Editing a minibinder against a Leptospira ABM domain-containing protein

Target, an ABM domain-containing protein from Leptospira: MKQVGFFLPNDSIFKNSVPMIVVVSSYKVLEEKIEEFKKASQEMAKESTESEEGVLRLDVLQGDGDPGRFLFMEIYKNETARKQHLESPQFISWRRAVPEWFSQGSTSIQYIPVHIDFK

Starting binder, 90 residues: MERPVTPEEQREVRRFIREHPRFLPIPLDEFNLEEMEFTEEEWRELLSLVRKIEAAKASSSSAAASARVRQLKIEFGDALFKIILEALSQ

Modelled complex:
């Protein structure tokens, strides 16, 4: 399989399914902005999971011993769904608001699901 | 007449991106901004914004100047994110 640019999990010939996309994002937030970040992130995640069929999970987690550390678990139905989420009004609003609240640069890492349970 | 953005000017833009990671939530795993190629038009837009931001920071430390810098940073983030989204779209 030959690809240019991004690595797709499968070629364009599907076997009746498209692999889920898992992204884990990490943020470090200024102490005085933690509550604002939680509220904005929760509102964005709630809107996305309620209005975007292809957003299967968008969990916002806070470090138990590090309250400024946040981790987002993002699961999308496929790459198209992820792209639509990145273009959504609630994500754009979040993306414009939160960077000034970070104490460090953010990270996002895509994972290949080895095992995921939806209960 | 519009001239090409020089290699030195391109380094100016890349240095700015590297020095201001906090306001650009860019996925590192999927995208290497240090190796990203921009079109000539994209280089001009990004360079123009970098220079406007640096000029605004240098000219004043007032609340009004801080608001202007913040707005320009939003514009820079929008321009860069649009480029990233197009790259993801193929």
């Amino acid at each position: 399989m030959k690809q240019v640019g991004f690595f797709l999990p499968n070629d364009s010939i599907f076997k009746n399914s498209v692999p889920m996309i898992v992204v884990v994002s990490s943020y470090k937030v200024l102490e005085e902005k933690i509550e604002e970040f939680k509220k904005a992130s929760q509102e964005m995640a709630k809107e996305s999971t309620e209005s975007e069929e292809g957003v299967l999970r968008l969990d916002v987690l806070q470090g138990d011993g590090d309250p400024g550390r946040f981790l987002f678990m993002e699961i999308y139905k496929n790459e198209t769904a992820r792209k639509q989420h990145l273009e959504s009004p609630q994500f754009i609003s979040w993306r414009r608001a939160v960077p000034e609240w970070f104490s460090q640069g953010s990270t996002s890492i895509q994972y290949i699901p080895v095992h995921i349970d939806f209960k | 007449m519009e001239r090409p953005v020089t290699p030195e000017e391109q380094r100016e833009v890349r240095r700015f991106i590297r020095e201001h990671p906090r306001f650009l939530p860019i996925p590192l795993d999927e995208f290497n901004l240090e190796e990203m190629e921009f079109t000539e038009e994209e280089w001009r837009e990004l360079l123009s914004l970098v220079r406007k931001i640096e000029a605004a920071k240098a000219s004043s430390s007032s609340a009004a100047a801080s608001a202007r810098v913040r707005q320009l940073k939003i514009e820079f983030g929008d321009a860069l994110f649009k480029i990233i989204l197009e790259a993801l779209s193929q």

The site combined a helical face of the target, from E79 to E100, with the loop from F102 to S106 and the strand after it. Along the binder's third helix, F81 and L85 covered a hydrophobic patch around target L86, D78 paired with target R95 and R96, and R70 paired with target E100. Binder E30 formed a salt bridge with target R82. All structures and binding outcomes here were computed, with no affinity measurements behind them.

With R22→L + F23→M, the binder was predicted to hold the target about as firmly as the starting design, which remained the running best. Leucine settled against target F102 and Q104, which arginine had only brushed, while methionine lost most of phenylalanine's contact with target P99. A small gain and a small loss may have cancelled.

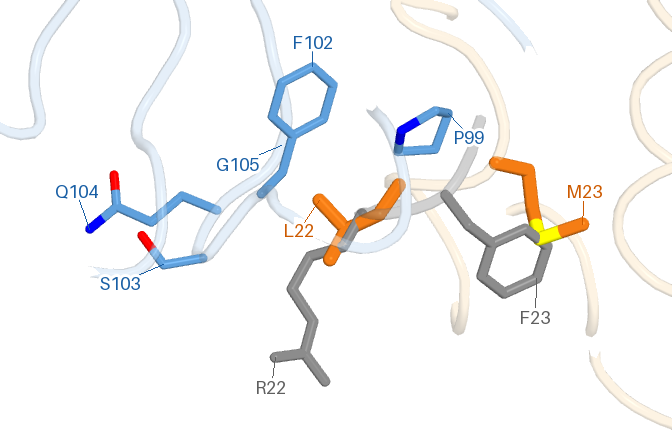
R22→L + F23→M near target P99 and F102 to G105, with old side chains gray, new ones orange and target residues blue. Here and below, any dashes link polar atoms that lie close in one sampled model; the description keeps to bonds found in a majority of the models.

Next came S89→Y, which gave a tighter predicted binder and became the running best. Serine had hydrogen-bonded to target K83. Tyrosine gave up that bond but lay against both K83 and E79, probably because a broad ring can cover the carbon stems of long charged side chains. The pose also shifted, bringing binder P21 against target G105.

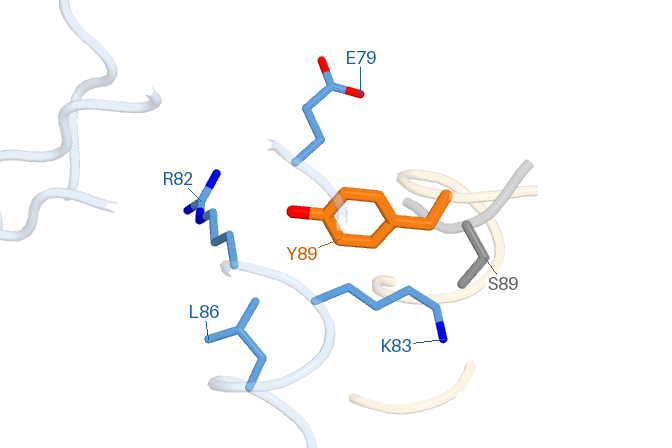
S89→Y beside target E79, R82, K83 and L86.

In the P27→N + R70→F + D78→V + Y89→G variant, predicted binding was far weaker than in the running best. No reliable pose emerged. The edits removed the residues that had met target T107 and S108, E100, the R95 and R96 pair, and E79 and K83, so the blame could not be assigned to any one.

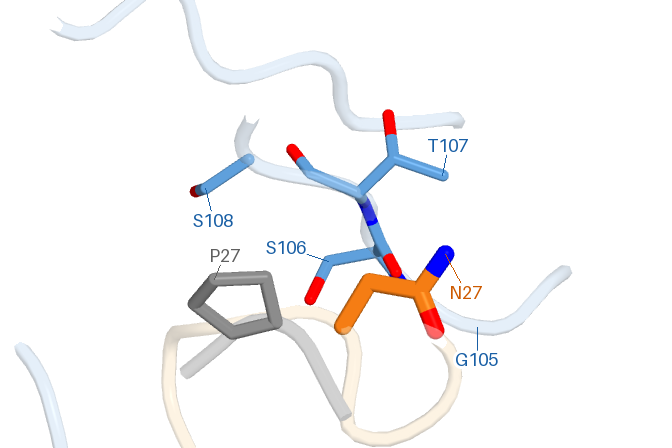
P27→N laid onto the earlier pose, near target G105 to S108.

The P25→L + L85→N variant's modelled binding underperformed the running best. Leucine 25 kept target W94 and R95 and reached F102, but lost P99 and a backbone hydrogen bond to S106. Asparagine 85 hardly reached target L86, and binder Y89 moved from target K83 to R82. A polar amide facing a hydrophobic patch was a plausible cost, though it was not tested alone.

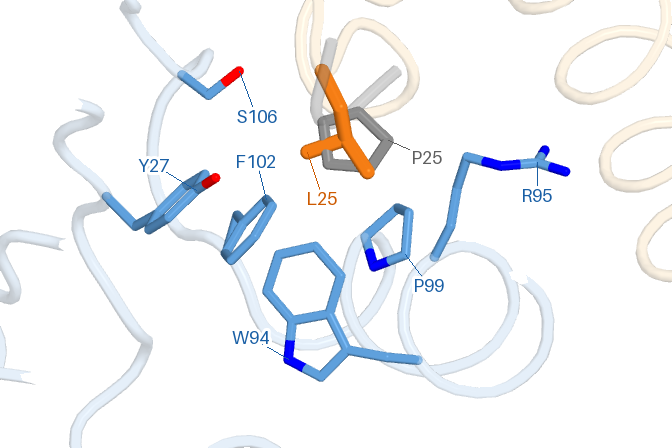
P25→L among target W94, R95, P99, F102 and S106.

With P25→G + E30→M, the binder was expected to hold the target far less firmly. It could not be placed with confidence. Glycine removed the ring that had rested on target W94, R95 and P99 and probably made the loop more flexible, while methionine could not keep the salt bridge to target R82.

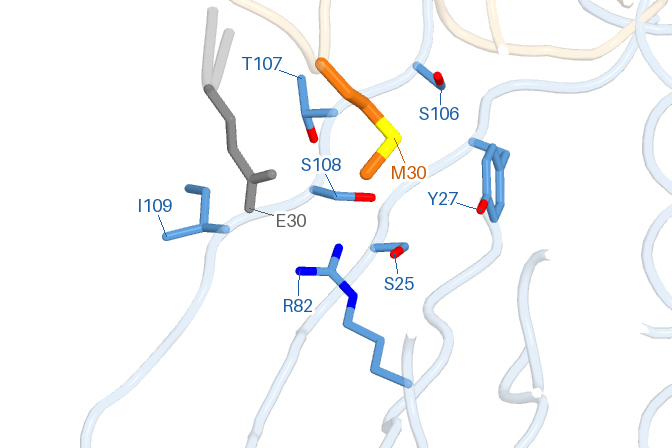
E30→M laid onto the earlier pose, near target R82 and S106 to I109.

The next design, E30→I + I74→Y, was a far looser predicted binder than the running best. Its pose was also uncertain. Isoleucine removed the charge facing target R82, and tyrosine put a larger ring where I74 had leaned on target R96. Crowding there was possible, but there was no dependable structure to show it.

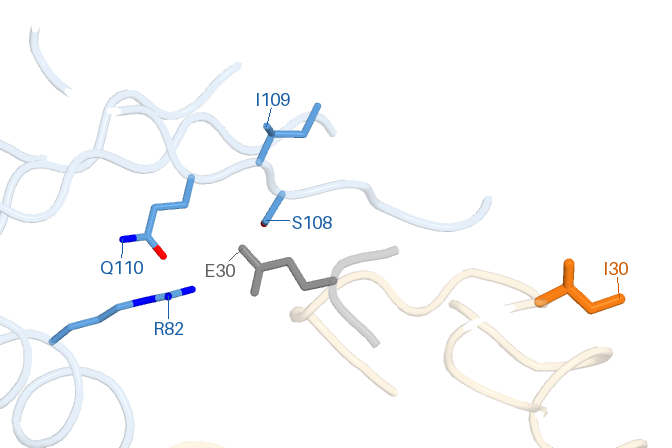
E30→I laid onto the earlier pose, near target R82 and S108 to Q110.

In the P21→R + F23→Y + D29→E + E30→M variant, computed binding was about as strong as in the running best, which stayed in place. The pose shifted. Tyrosine 23 lay against target P99 and E100, and glutamate 29 touched target I109 and formed a backbone-to-backbone hydrogen bond with S108. Against that, arginine 21 found no steady partner, binder P25 lost target R95, and binder P27 left the strand. Methionine 30 only grazed target F6, so the salt bridge to R82 appeared dispensable, at least alongside these other edits.

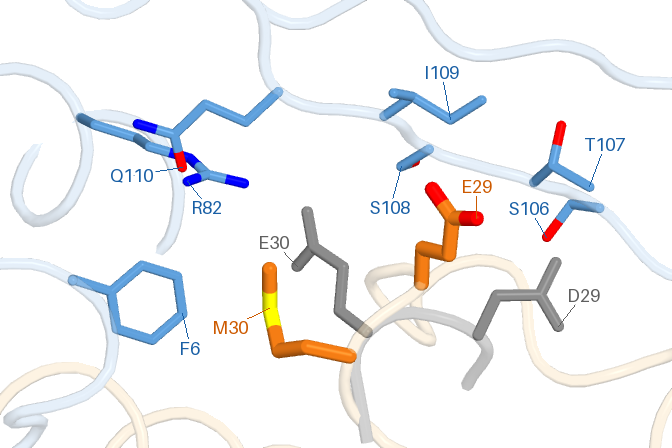
E30→M + D29→E near target F6, R82 and S106 to Q110.

The R70→H + Y89→D variant's predicted binding fell far short of the running best. No trustworthy pose was found. Histidine is shorter than arginine and mostly neutral, a poorer partner in principle for target E100, while aspartate replaced the ring at target E79 and K83 with a small negative charge. Either could have mattered.

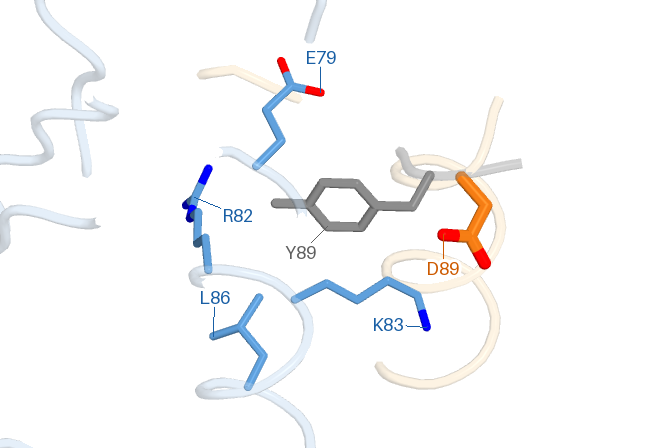
Y89→D near target E79, R82, K83 and L86.

With P25→I + L28→H + F31→Q + E34→D, the binder was predicted to hold the target more firmly, and all four edits were carried forward. Isoleucine kept proline's contacts with target W94, R95 and P99 and added F102, although the backbone bond to S106 disappeared. Histidine 28 only skimmed target S108, and positions 31 and 34 made no steady contact before or after. Binder P27 traded target T107 and S108 for a backbone hydrogen bond to R82, while binder P21 loosened from target G105 and binder K82 came near the like-charged target R96. Fuller filling of the hydrophobic pocket was the most obvious explanation, though the other edits may have reshaped the loop.

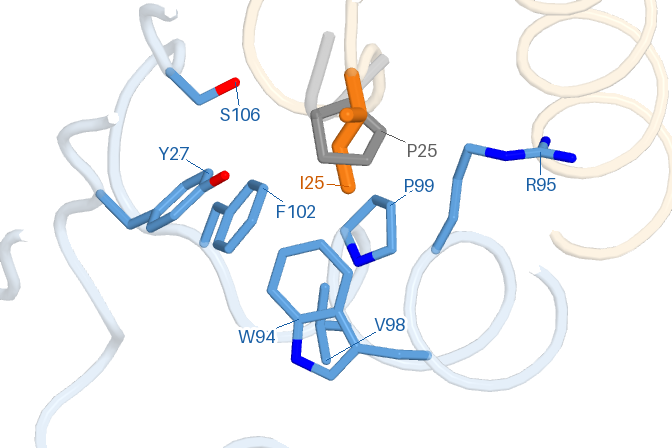
P25→I among target W94, R95, V98, P99 and F102.

D29→F + F81→Y + K82→H + Y89→H came next and gave a far looser predicted binder than the running best. Tyrosine 81 kept target L86, F91 and R95 and added a hydrogen bond to the L86 backbone. Phenylalanine 29 met target R82, and histidine 82 removed the repulsion near target R96. But the pose shifted: histidine 89 had no lasting contact, binder I25 lost target W94 and R95, and binder P27 lost its bond to target R82. The local gains apparently could not make up for these losses.

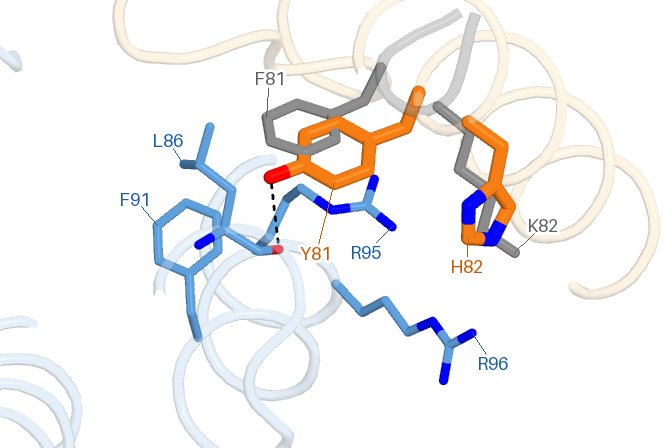
F81→Y + K82→H near target L86, F91, R95 and R96.

In the P21→R + R22→S variant, modelled binding was far stronger, making it the running best. Proline had only brushed target G105 and S106, whereas arginine lay along G105 and hydrogen-bonded to the S106 backbone. Serine 22 touched target Q104, giving up the old arginine's contacts with F102 and S103. Binder F23 settled onto target P99, binder Y89 gained target R82, and binder K82 no longer sat close to target R96. Arginine 21 had found no partner in an earlier design, so its fit probably depended on the smaller neighbour or the altered loop.

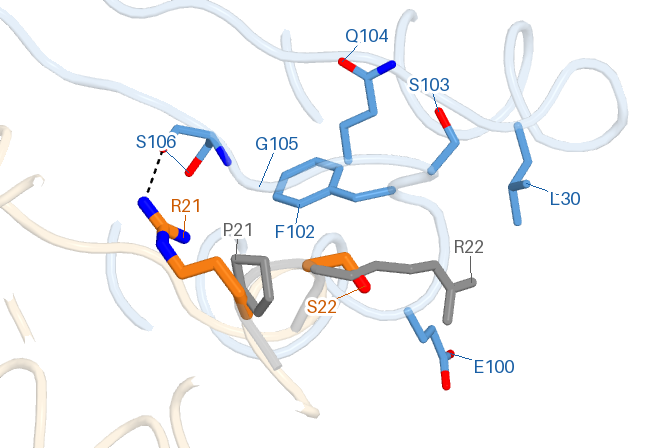
R22→S + P21→R along target F102 to S106.

The D78→E + Y89→D variant's computed binding underperformed the running best by a wide margin. Glutamate kept the salt bridges to target R95 and R96, so its contacts revealed no fault. Aspartate 89 formed a salt bridge with target K83, but lost tyrosine's contacts with E79 and R82, including a hydrogen bond to R82.

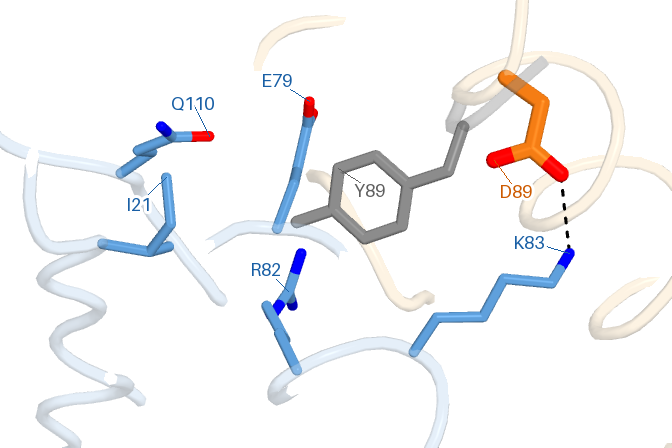
Y89→D near target E79, R82 and K83.

With D29→A + L85→I, the binder was expected to hold the target less firmly. Alanine kept the contacts with target T107 and S108, including the backbone hydrogen bond, which needs no particular side chain. Isoleucine still met target L86 but no longer K83, and binder Y89 stopped resting on target R82. That pointed tentatively to the branching at position 85 disturbing the fit at the end of the helix.

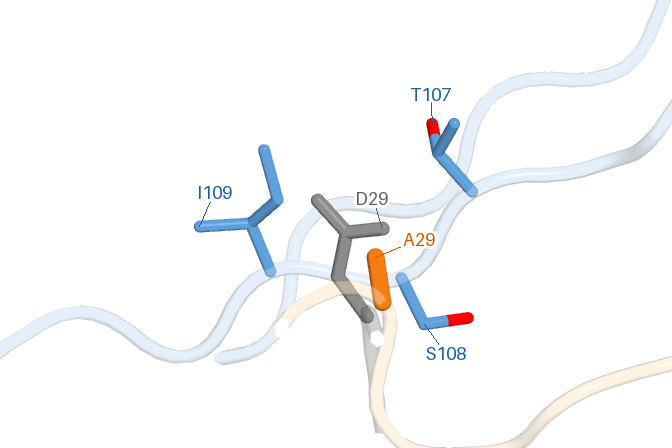
D29→A beside target T107, S108 and I109.

The following design, D78→A + F81→R, was a far looser predicted binder than the running best. It had no credible pose. Alanine removed the acid that paired with target R95 and R96, and arginine put a positive charge near them, in place of the ring that had covered L86 and F91. Both edits looked chemically unfavourable, but their effects could not be separated.

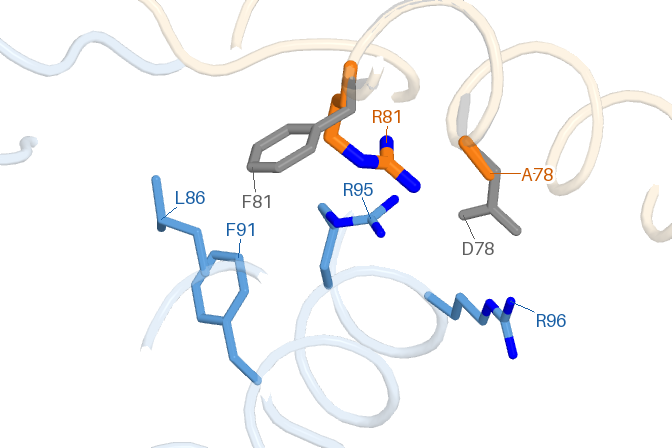
F81→R + D78→A laid onto the earlier pose, near target L86, F91, R95 and R96.

In the variant with Y89→D alone, predicted binding was weaker than in the running best. A salt bridge to target K83 replaced tyrosine's broad contact with E79, R82 and K83. Binder L24 gained a backbone bond to target S106 and binder R70 lay closer against target E100, but these did not compensate. The drop was smaller than with D78→E + Y89→D, suggesting that the longer acid at 78 had carried its own cost despite keeping the salt bridges.

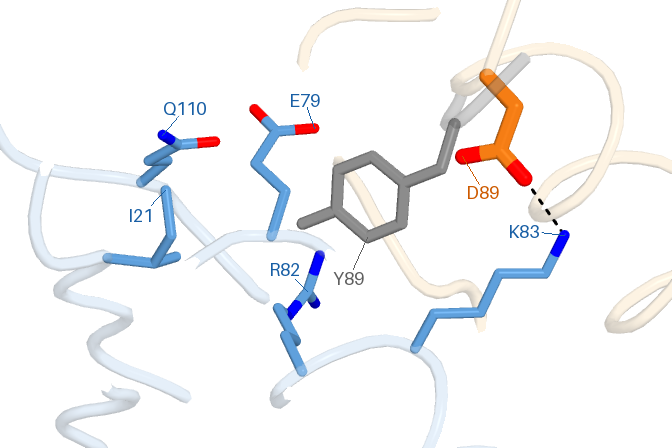
Y89→D on its own, near target E79, R82 and K83.

The L24→H + I25→V + R70→H + Y89→F variant's modelled binding fell far below the running best. Histidine 24 made only glancing contacts, and valine kept all of isoleucine's pocket partners. Phenylalanine 89 added target L86, as did binder P27, but without a hydroxyl it lost the hydrogen bond to target R82. Histidine 70 lost the salt bridge to target E100, binder F23 left target P99 and E100, and binder R21 lost its bond to target S106. The loss of these polar anchors may have outweighed the extra packing.

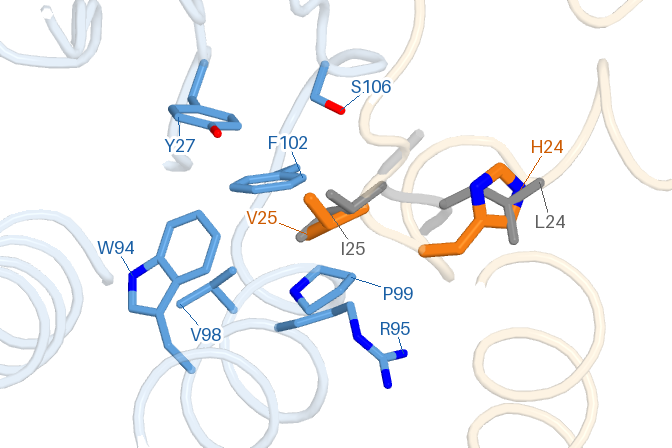
I25→V + L24→H near target W94, R95, P99, F102 and S106.

With I83→A, the binder was predicted to hold the target less firmly. Neither side chain had steady contact with the target, so direct contacts did not explain it. Elsewhere, binder D78 packed less against target R96, binder K82 drew near that same arginine, and binder Y89 stopped resting on target R82, while binder L24 and L85 gained contacts with target S106 and E87. Isoleucine may have helped support the helix within the binder's own fold.

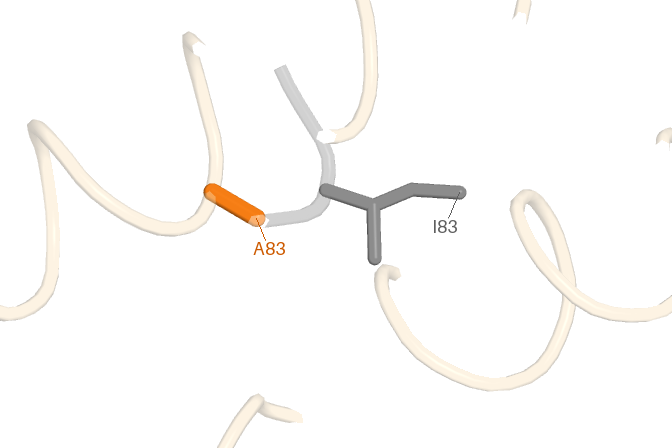
I83→A, with no target residue close enough to be drawn.

The overall best was the design from the P21→R + R22→S step, which also carried S89→Y and P25→I + L28→H + F31→Q + E34→D. It was predicted to bind far better than the start, with a confidently modelled interface.

Final binder: MERPVTPEEQREVRRFIREHRSFLIIPHDEQNLDEMEFTEEEWRELLSLVRKIEAAKASSSSAAASARVRQLKIEFGDALFKIILEALYQ

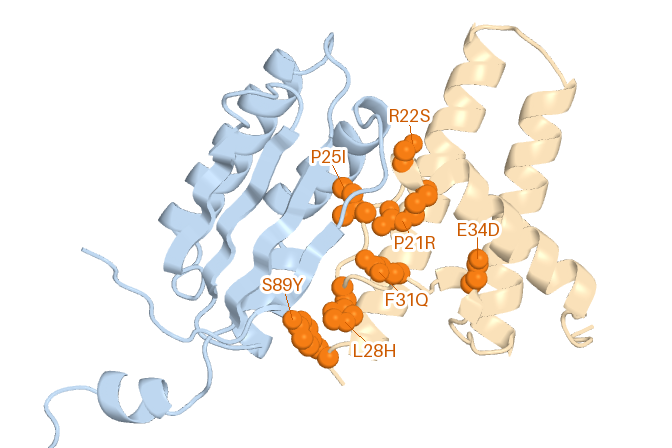
The final complex, with the target pale blue, the binder pale orange and side chains that differ from the start as orange spheres.

For this target, the predictions favoured hydrophobic anchors edged by polar contacts. On the binder, that meant isoleucine at 25 in the pocket of target W94, R95, P99 and F102, an aromatic ring at 23 over target P99, and F81 and L85 on the patch around target L86. Around these, they favoured aspartate at 78 for target R95 and R96, arginine at 70 for target E100, and arginine at 21 with serine at 22 along target Q104 to S106. Position 89 did best with tyrosine spanning target E79, R82 and K83, while position 29 held the target strand through its backbone.

The clearest things to avoid, since each lowered predicted binding on its own, were aspartate at binder position 89 and alanine at 83. Glycine at 25, histidine at 70, polar or charged replacements at 81 and 85, and changes to D78 appeared only in combinations predicted to bind worse, so they were suspect without being individually proven harmful.